Reading a Protein Interface: Binder Variants Against Sjogrens Syndrome Scleroderma Autoantigen 1

How does a small protein hold a surface that is greasy in one place, charged in the next, and partly made of loop? That is the problem posed by Sjogrens syndrome scleroderma autoantigen 1 from Methanococcales, here perhaps a single domain of it. The site joins two helical stretches, lined with leucine and isoleucine, to a loop that mixes methionine, histidine, phenylalanine and proline with lysines and exposed backbone. Greasy patches want greasy partners, while charges and bare backbone want polar ones.

The binder is a minibinder of 64 residues. Its structures and its binding outcomes alike are computed from predicted models, not measured, so whether any design really binds is unknown.

Target sequence: MDPIKITSEELLKGAKMLSKHCEKCGFPLFEKDGKIYCAICNKSNLEDSHKLDKNDIIDKKIDYLLEKLKNENEISRIKEIGEAIAILIKIKKELY

Starting binder sequence: SMSEEEILELILEPLRRQIQAVVREVKEEGSPSEAQEDRIEELLRLWVMDARELMRVRAALAAQ

Predicted structure:
Amino acid sequence: MDPIKITSEELLKGAKMLSKHCEKCGFPLFEKDGKIYCAICNKSNLEDSHKLDKNDIIDKKIDYLLEKLKNENEISRIKEIGEAIAILIKIKKELY
Amino acid sequence: SMSEEEILELILEPLRRQIQAVVREVKEEGSPSEAQEDRIEELLRLWVMDARELMRVRAALAAQ
């Protein structure tokens, strides 16, 4: 079964999705009954090395953060967004 | 300043919130529509792309 569909089914069953990703496959981690788990790694999914990501994905995230910055007026939030942008730019430069 | 882990969570959190909003809609309606399932899958693809890109960069920076 497709890992995307496995994860979608887990979500729709009511599993609590965390803001953390699995270090092996990148899919979201879930929490159930005090246990944190990856819905994919229990099935030993193939590590499909599809290169889904290109530099344009980083550029899209930078554009999103710049758009958020346009409407942000609090100095602490502006600093957080600016730091995230700076890290994405550094990441982009080190990839190419 | 923010740690790498905190930055990863900051980037992924908007996607988590969007996914959870669709899941909440499905819970209120009782079952998912095809559009809601497609939206969740689209957001999950974006999540995985972001997470894997950041994992690659984190590994590259740690190797320096």

On the target, the helical part of the site runs from Ile4 to Leu12 and the loop from Met17 to Pro28. On the binder, helix 1 supplies Leu12, Arg16, Ile19 and Val26, among others. Helix 2 supplies Ile40, Glu41, Leu44, Trp47, Val48, Ala51, Arg52 and Met55. The starting design is the first baseline, and each variant is compared with the baseline of its moment.

1. What happens with isoleucine in place of Leu12? This binder residue sits on helix 1, where its side chain packs against the target's His21. Isoleucine is equally greasy but branches closer to the backbone.
Result: Predicted affinity increases, and isoleucine joins the baseline. Ile12 itself has no steady contact with the target. The pose shifts, and the binder's Arg16 gains a side-chain hydrogen bond to the backbone of Met17, while Leu44 loses Pro28 and Trp47 loses Ser19 and Lys20. These contacts do not clearly explain the gain.

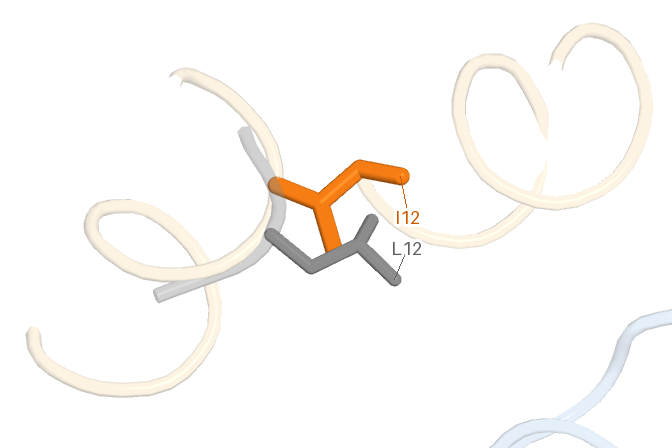
Close-up of isoleucine (orange) in place of Leu12 (gray), with no target residue (blue) close enough to be drawn. Dashes in these pictures mark polar contacts in a single prediction; the text follows the consensus of the predictions, so the two can differ.

2. What does aspartate do in place of Arg58? The arginine lies late in helix 2 and makes only marginal contact with the target's His21. The substitution shortens the side chain and reverses its charge.
Result: Predicted affinity decreases, and the baseline stays as it was. Asp58 has no steady contact, and the pose shifts. The shorter side chain may simply fail to reach the target, though so slight a lost contact is weak grounds for an explanation.

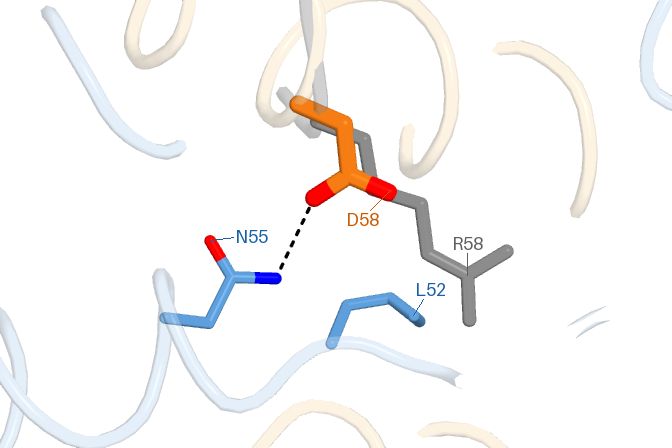
Close-up of aspartate in place of Arg58, with the target's Leu52 and Asn55.

3. Can three neighbors on helix 2 change together: glutamate in place of Trp47, leucine in place of Val48 and valine in place of Arg52? Trp47 packs on the target's Met17, His21, Phe27 and Pro28. Val48 packs on Phe27, and the Arg52 side chain hydrogen-bonds to the backbone of Cys25.
Result: Predicted affinity decreases sharply, so the baseline is unchanged. The modelled complex is too uncertain for new contacts to be read. A charged glutamate is a poor match for the greasy surroundings of Trp47, which may contribute, but the three effects cannot be separated.

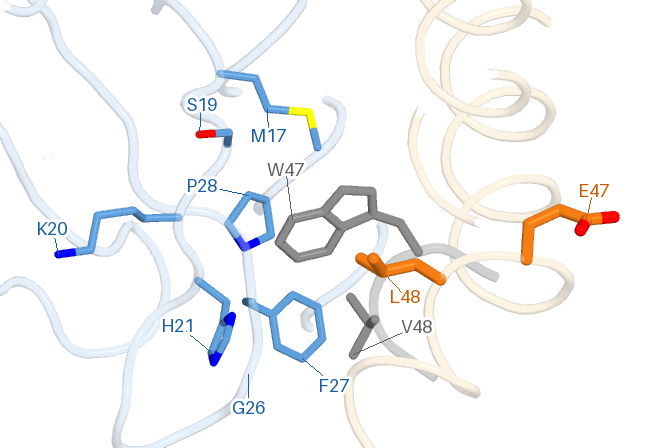
Close-up of glutamate in place of Trp47 and leucine in place of Val48, laid onto the baseline pose near the target's Met17, His21, Phe27 and Pro28.

4. How does the binder respond to more greasy surface: leucine in place of Glu9, leucine in place of Arg16 and tryptophan in place of Arg58? Glu9 has no steady contact. Arg16 packs on the target's Met17 and Ser19 and hydrogen-bonds to the backbone of Met17, while Arg58 lies at the margin of His21.
Result: A large decrease in predicted affinity; the baseline holds. No trustworthy set of new contacts emerges. Leucine cannot replace the hydrogen bond of Arg16, one possible cost among three simultaneous changes.

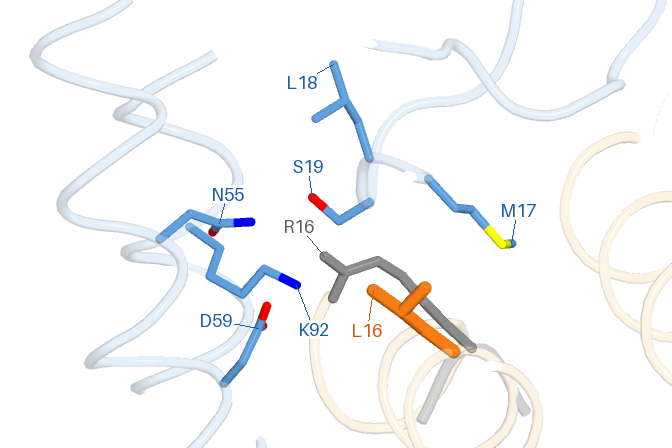
Close-up of leucine in place of Arg16, laid onto the baseline pose near the target's Met17, Leu18 and Ser19.

5. What follows from glutamine in place of Arg17, phenylalanine in place of Trp47 and arginine in place of Met55? Arg17 has no steady contact. Trp47 covers Met17, His21, Phe27 and Pro28 of the target, and Met55 packs on His21, Glu23 and Gly26.
Result: Predicted affinity drops by a large margin, and the baseline remains. Phe47 keeps Met17, His21 and Pro28 but not Phe27. The Arg55 side chain hydrogen-bonds to the backbone of Glu23 and Lys24 and packs on Glu23, while Arg16 loses its bond to Met17. Exchanging greasy methionine for charged arginine may cost packing on His21, but the combination hides which change matters.

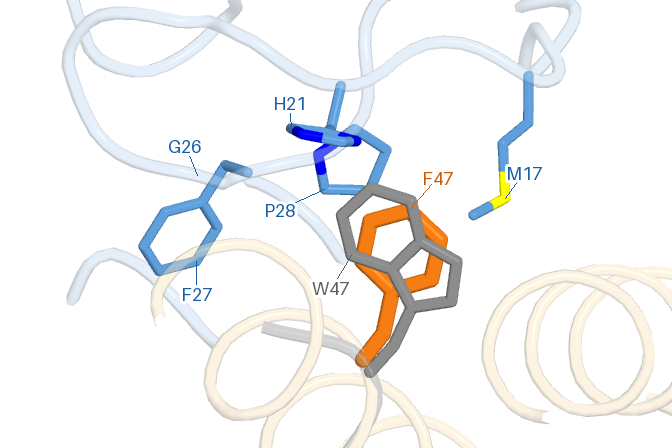
Close-up of phenylalanine in place of Trp47, with the target's Met17, His21, Gly26, Phe27 and Pro28.

6. What if the helical side of the site meets glutamate in place of Val23, leucine in place of Val26 and methionine in place of Glu41? Val23 packs on the target's Leu11 and Val26 on its Leu12. Glu41 packs on Ile4 and forms a salt bridge with Lys5.
Result: Predicted affinity falls far below the baseline, which is kept. The model gives no reliable contacts for the new side chains. A charge at position 23, facing greasy Leu11, is a plausible problem, though not an isolated one.

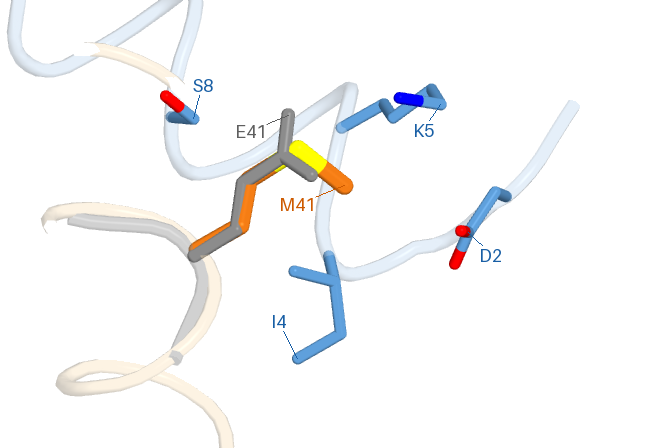
Close-up of methionine in place of Glu41, laid onto the baseline pose near the target's Asp2, Ile4, Lys5 and Ser8.

7. Is a smaller aromatic enough, with tyrosine in place of Trp47 and nothing else changed? The tryptophan packs on the target's Met17, His21, Phe27 and Pro28.
Result: Predicted affinity stays about level, and the baseline is not replaced. Tyr47 keeps all those contacts except Phe27. Elsewhere, Leu44 gains Pro28, Ala51 gains Gly26, and a Gln20 side-chain hydrogen bond to the Met17 backbone appears as the one from Arg16 disappears. Tyrosine is still aromatic and large, which probably lets it do much of tryptophan's work.

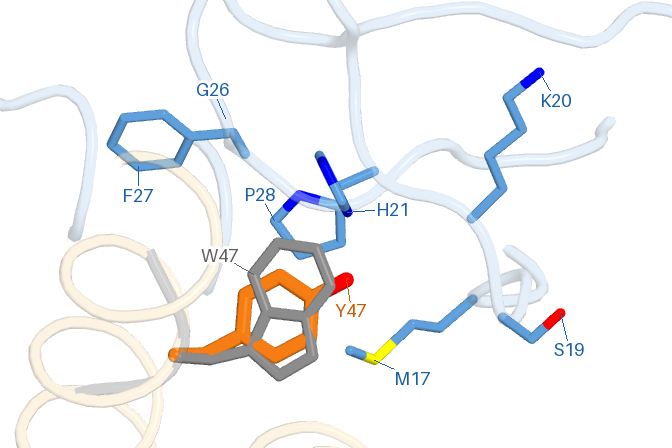
Close-up of tyrosine in place of Trp47, with the target's Met17, His21, Phe27 and Pro28.

8. How much can rest on one methylene group, with valine in place of Leu54? This helix 2 leucine only grazes the target's His21.
Result: Predicted affinity decreases by a large amount; the baseline stands. Val54 still grazes His21, but the pose shifts and Arg16 loses its hydrogen bond to the Met17 backbone. Direct contacts do not account for so large a drop. Valine is less at ease in a helix than leucine, so the binder's own fold may be involved.

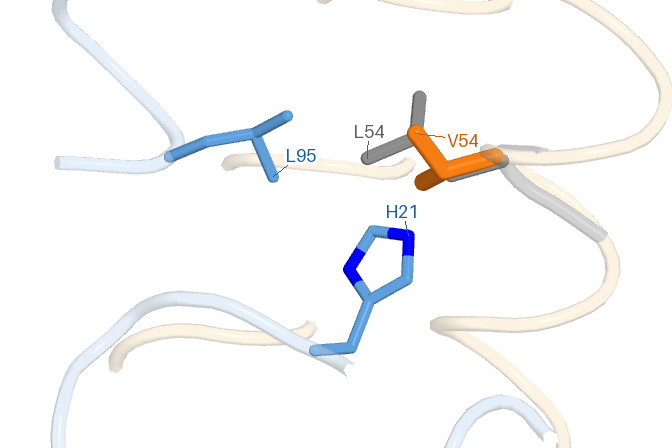
Close-up of valine in place of Leu54, with the target's His21 and Leu95.

9. What becomes of the middle of helix 2 with lysine in place of Glu41, valine in place of Leu44 and isoleucine in place of Trp47? Glu41 pairs with the target's Lys5 and packs on Ile4. Leu44 packs on Ile4, Thr7, Ser8 and Leu11, and Trp47 on Met17, His21, Phe27 and Pro28.
Result: The predicted affinity is much lower, and the baseline does not change. The new contacts cannot be read with confidence. Lysine facing Lys5 would bring like charges together, a likely penalty, but smaller side chains at 44 and 47 arrive at the same time.

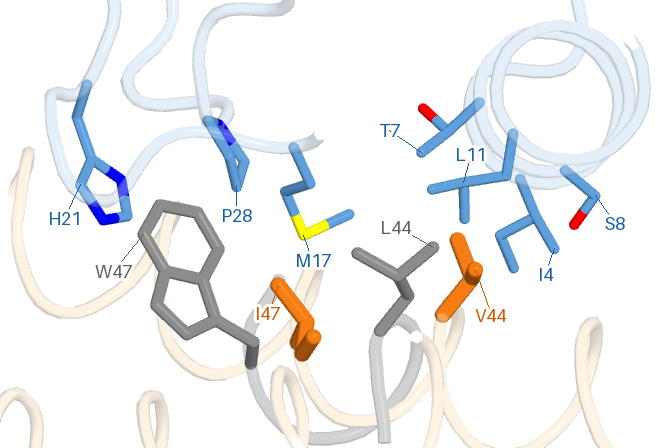
Close-up of isoleucine in place of Trp47 and valine in place of Leu44, with the target's Ile4, Leu11, Met17, His21 and Pro28.

10. Does the interface need its polar edge? This variant has glutamine in place of Glu13, methionine in place of Arg52 and tyrosine in place of Arg58. Glu13 is marginal to the target's Ser19, Arg58 is marginal to His21, and the Arg52 side chain hydrogen-bonds to the backbone of Cys25.
Result: Predicted affinity decreases strongly, leaving the baseline in place. Gln13 and Tyr58 make no steady contact, and Met52 only skims Cys25 and Gly26. Trp47 gains Ser19 and a hydrogen bond to the Gly26 backbone but loses Phe27, while Leu44 gains Pro28. Methionine cannot supply arginine's hydrogen bond, a possible cause that the other two substitutions blur.

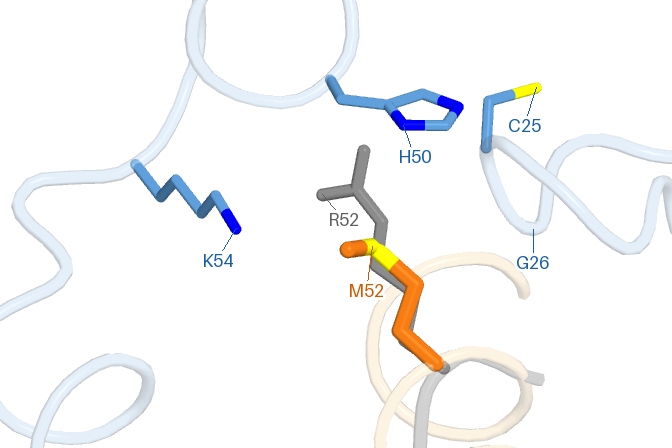
Close-up of methionine in place of Arg52, with the target's Cys25, Gly26, His50 and Lys54.

11. What do arginine in place of Pro14, arginine in place of Glu28 and tyrosine in place of Trp47 do together? Pro14 and Glu28, both on helix 1, have no steady contact with the target. Trp47 packs on Met17, His21, Phe27 and Pro28.
Result: Predicted affinity increases, and all three substitutions enter the baseline. Neither arginine touches the target steadily. Tyr47 keeps Met17, His21 and Pro28; Leu44 gains Pro28, and Val48 and Ala51 gain Gly26, while Arg16 loses its hydrogen bond. Tyrosine alone changed little, so the gain probably needs at least one arginine, perhaps because arginine suits a helix better than proline does.

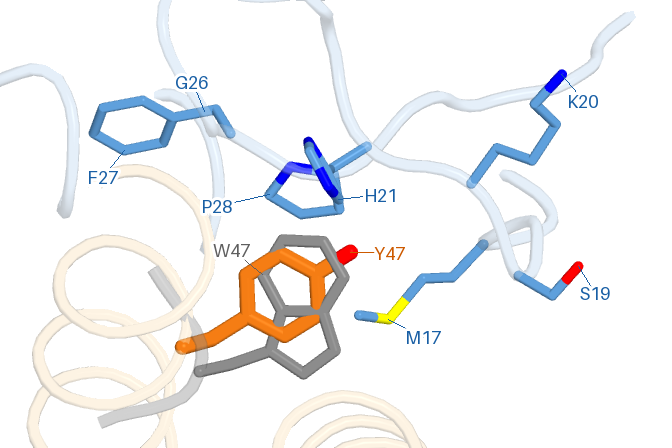
Close-up of tyrosine in place of Trp47, with the target's Met17, His21, Phe27 and Pro28.

12. How does the patch around the target's Leu12 take isoleucine in place of Val26, glutamate in place of Pro32 and phenylalanine in place of Ile40? All three old residues pack on Leu12, and Ile40 also reaches Ser8.
Result: Predicted affinity decreases, so the baseline is retained. Ile26 keeps Leu12, Phe40 adds Leu11, and the binder's Glu37 gains a salt bridge with Lys5. But Glu32 barely meets Leu12, Ile19 loses Leu11, and Leu44 loses Leu11 and Pro28. Charged glutamate is a weak partner for leucine, though its share of the loss is not isolated.

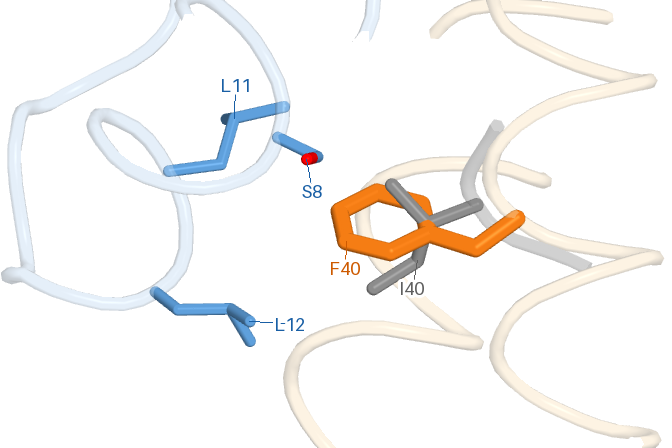
Close-up of phenylalanine in place of Ile40, with the target's Ser8, Leu11 and Leu12.

13. Is there room for leucine in place of Ala51? The alanine, on helix 2, packs on the target's His21 and Gly26.
Result: Predicted affinity plunges, and the baseline stays. Leu51 keeps His21 but not Gly26. As the pose shifts, Leu44 loses Pro28, Tyr47 loses His21 and Val48 loses Gly26. The likely reason is size: the larger side chain seems to disturb its neighbors' close packing.

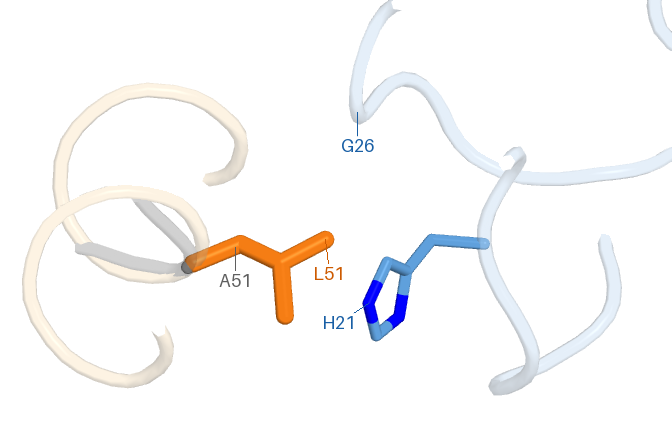
Close-up of leucine in place of Ala51, with the target's His21 and Gly26.

14. What does leucine in place of Glu37 offer? The glutamate, near the start of helix 2, sits at the margin of the target's Leu12.
Result: Predicted affinity is essentially unchanged, and the baseline is kept. Leu37 lightly touches Ser8 and Leu12, while Pro32 and Ile40 lose their packing on Leu12. The small gain in greasy surface may be offset by those losses.

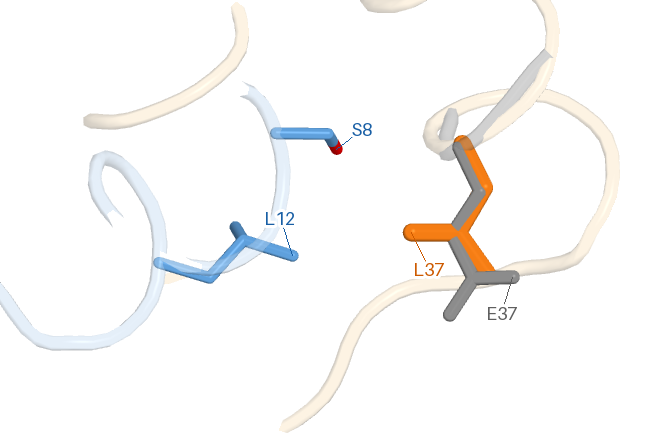
Close-up of leucine in place of Glu37, with the target's Ser8 and Leu12.

15. What do methionine in place of Arg16, alanine in place of Val48 and alanine in place of Met55 do? Arg16 packs on the target's Met17 and Ser19, Val48 on Gly26 and Phe27, and Met55 on His21 and Glu23.
Result: Predicted affinity decreases, and the baseline remains. Met16 retains both contacts, Ala48 keeps only Phe27, and Ala55 has no steady contact. Glu41 now packs on Lys5 and Tyr47 on Phe27, but Leu44 loses Ile4. The two alanines probably leave too little side chain to fill their places, although the three changes are not separated.

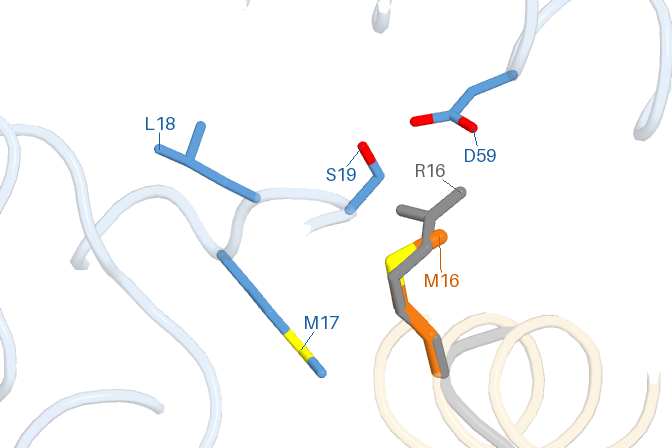
Close-up of methionine in place of Arg16, with the target's Met17, Leu18, Ser19 and Asp59.

16. Does charge matter away from the interface, with arginine in place of Glu4? This residue near the start of helix 1 has no steady contact with the target.
Result: Predicted affinity barely moves, and the baseline is unchanged. Arg4 has no steady contact either, which fits the flat outcome.

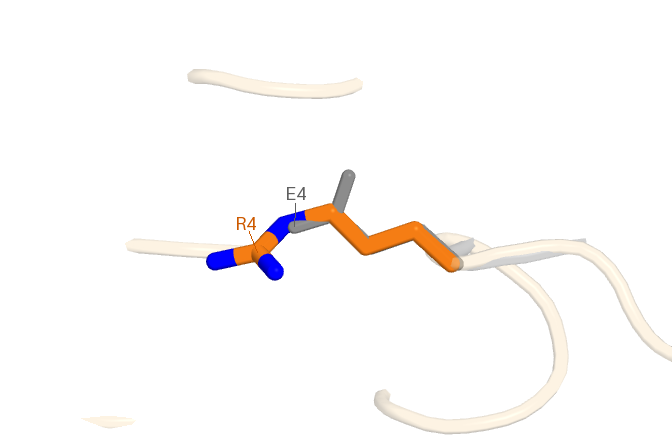
Close-up of arginine in place of Glu4, with no target residue close enough to be drawn.

17. Can an aromatic stand where a charge stood, with phenylalanine in place of Arg16? The arginine packs on the target's Met17 and Ser19.
Result: Predicted affinity remains about the same, so the baseline is not replaced. Phe16 packs on Met17, Leu18 and Ser19, and the binder's Arg17 gains salt bridges with the target's Asp59 and Asp63. A greasy ring suits Met17 and Leu18, yet the added contacts bring no predicted gain, and the model does not show why.

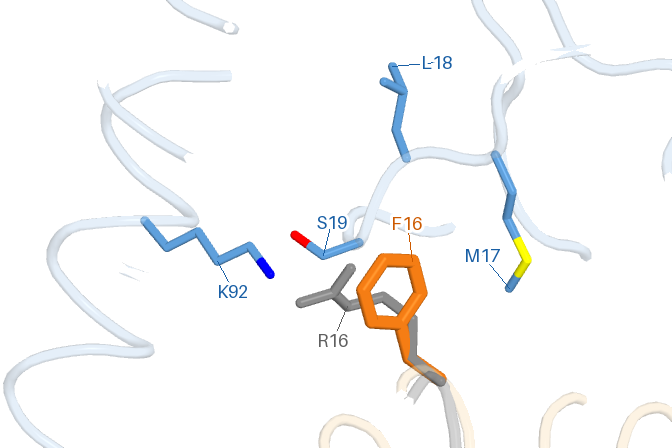
Close-up of phenylalanine in place of Arg16, with the target's Met17, Leu18, Ser19 and Lys92.

18. How much is one salt bridge worth, with glutamine in place of Glu41? The glutamate packs on the target's Ile4 and pairs with Lys5.
Result: There is no real change in predicted affinity, and the baseline stays. Gln41 still packs on Ile4 but, being uncharged, loses the salt bridge. Arg16 gains one with the target's Asp59, and the Arg17 side chain hydrogen-bonds to that residue's backbone, though Glu13 now sits near Asp59 with like charge. The new arginine contacts may offset the lost one.

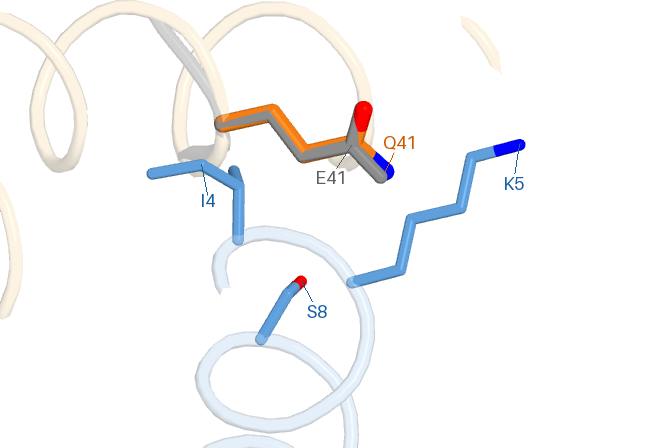
Close-up of glutamine in place of Glu41, with the target's Ile4, Lys5 and Ser8.

19. What does aspartate do in place of Val48? The valine packs on the target's Gly26 and Phe27.
Result: Predicted affinity decreases greatly, and the baseline is kept. Asp48 still packs on Phe27 but loses Gly26. Tyr47 gains a hydrogen bond to His21, while Leu44 loses Pro28 and Ala51 loses both His21 and Gly26. A negative charge against greasy Phe27 is the likely fault.

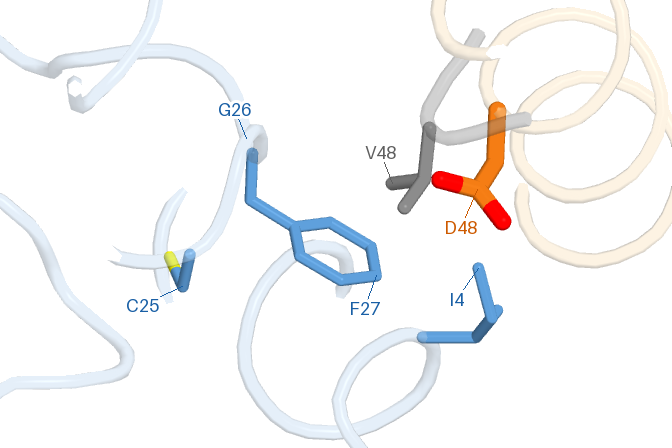
Close-up of aspartate in place of Val48, with the target's Ile4, Cys25, Gly26 and Phe27.

The best design overall is therefore the baseline set by variant 11. It carries Ile12, Arg14, Arg28 and Tyr47, and its predicted affinity is higher than that of the starting design.

Final binder sequence: SMSEEEILELIIERLRRQIQAVVREVKREGSPSEAQEDRIEELLRLYVMDARELMRVRAALAAQ

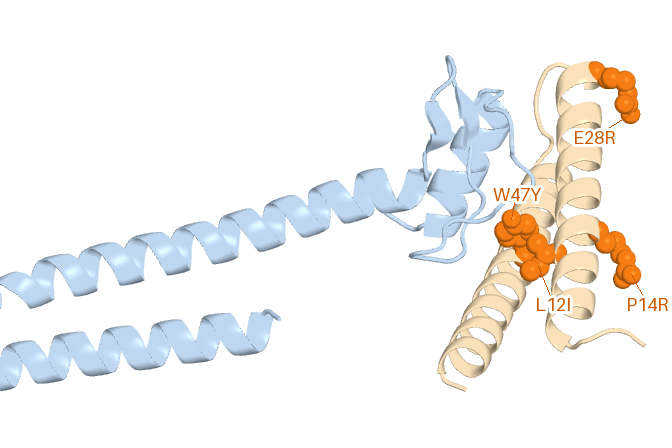
The whole final complex, with the target in pale blue, the binder in pale orange and the side chains that differ from the start as orange spheres.

What does this target want from a binder? The predictions favor a greasy stripe along helix 2. Leu44 spans Ile4, Thr7, Ser8, Leu11 and Pro28, and its one replacement, valine, came in a losing combination. Position 47 wants a large aromatic: tyrosine alone matches tryptophan, while phenylalanine, isoleucine and glutamate appeared only in losing combinations. Position 48 favors valine and should avoid aspartate. Position 51 needs something small, since leucine alone is costly.

Around that stripe, Ile19, Val23, Val26, Pro32 and Ile40 cover the target's Leu11 and Leu12, where greasy side chains fit and charge looks risky. Arg52, which bonds to the Cys25 backbone, and Met55, which packs on His21 and Glu23, both look worth keeping, though neither was tested alone. Position 41 accepts glutamate or glutamine; lysine facing Lys5 is best avoided on charge grounds. Position 16 tolerates arginine or phenylalanine.

Contacts do not tell the whole story. Leu54 barely meets the target, yet valine there is predicted to be very costly, and aspartate at position 58 also lowers predicted affinity. Ile12 helps without a steady contact, and so, probably, does at least one of Arg14 and Arg28. The predictions favor guarding the greasy center, keeping position 51 small, and looking beyond the interface for further gains.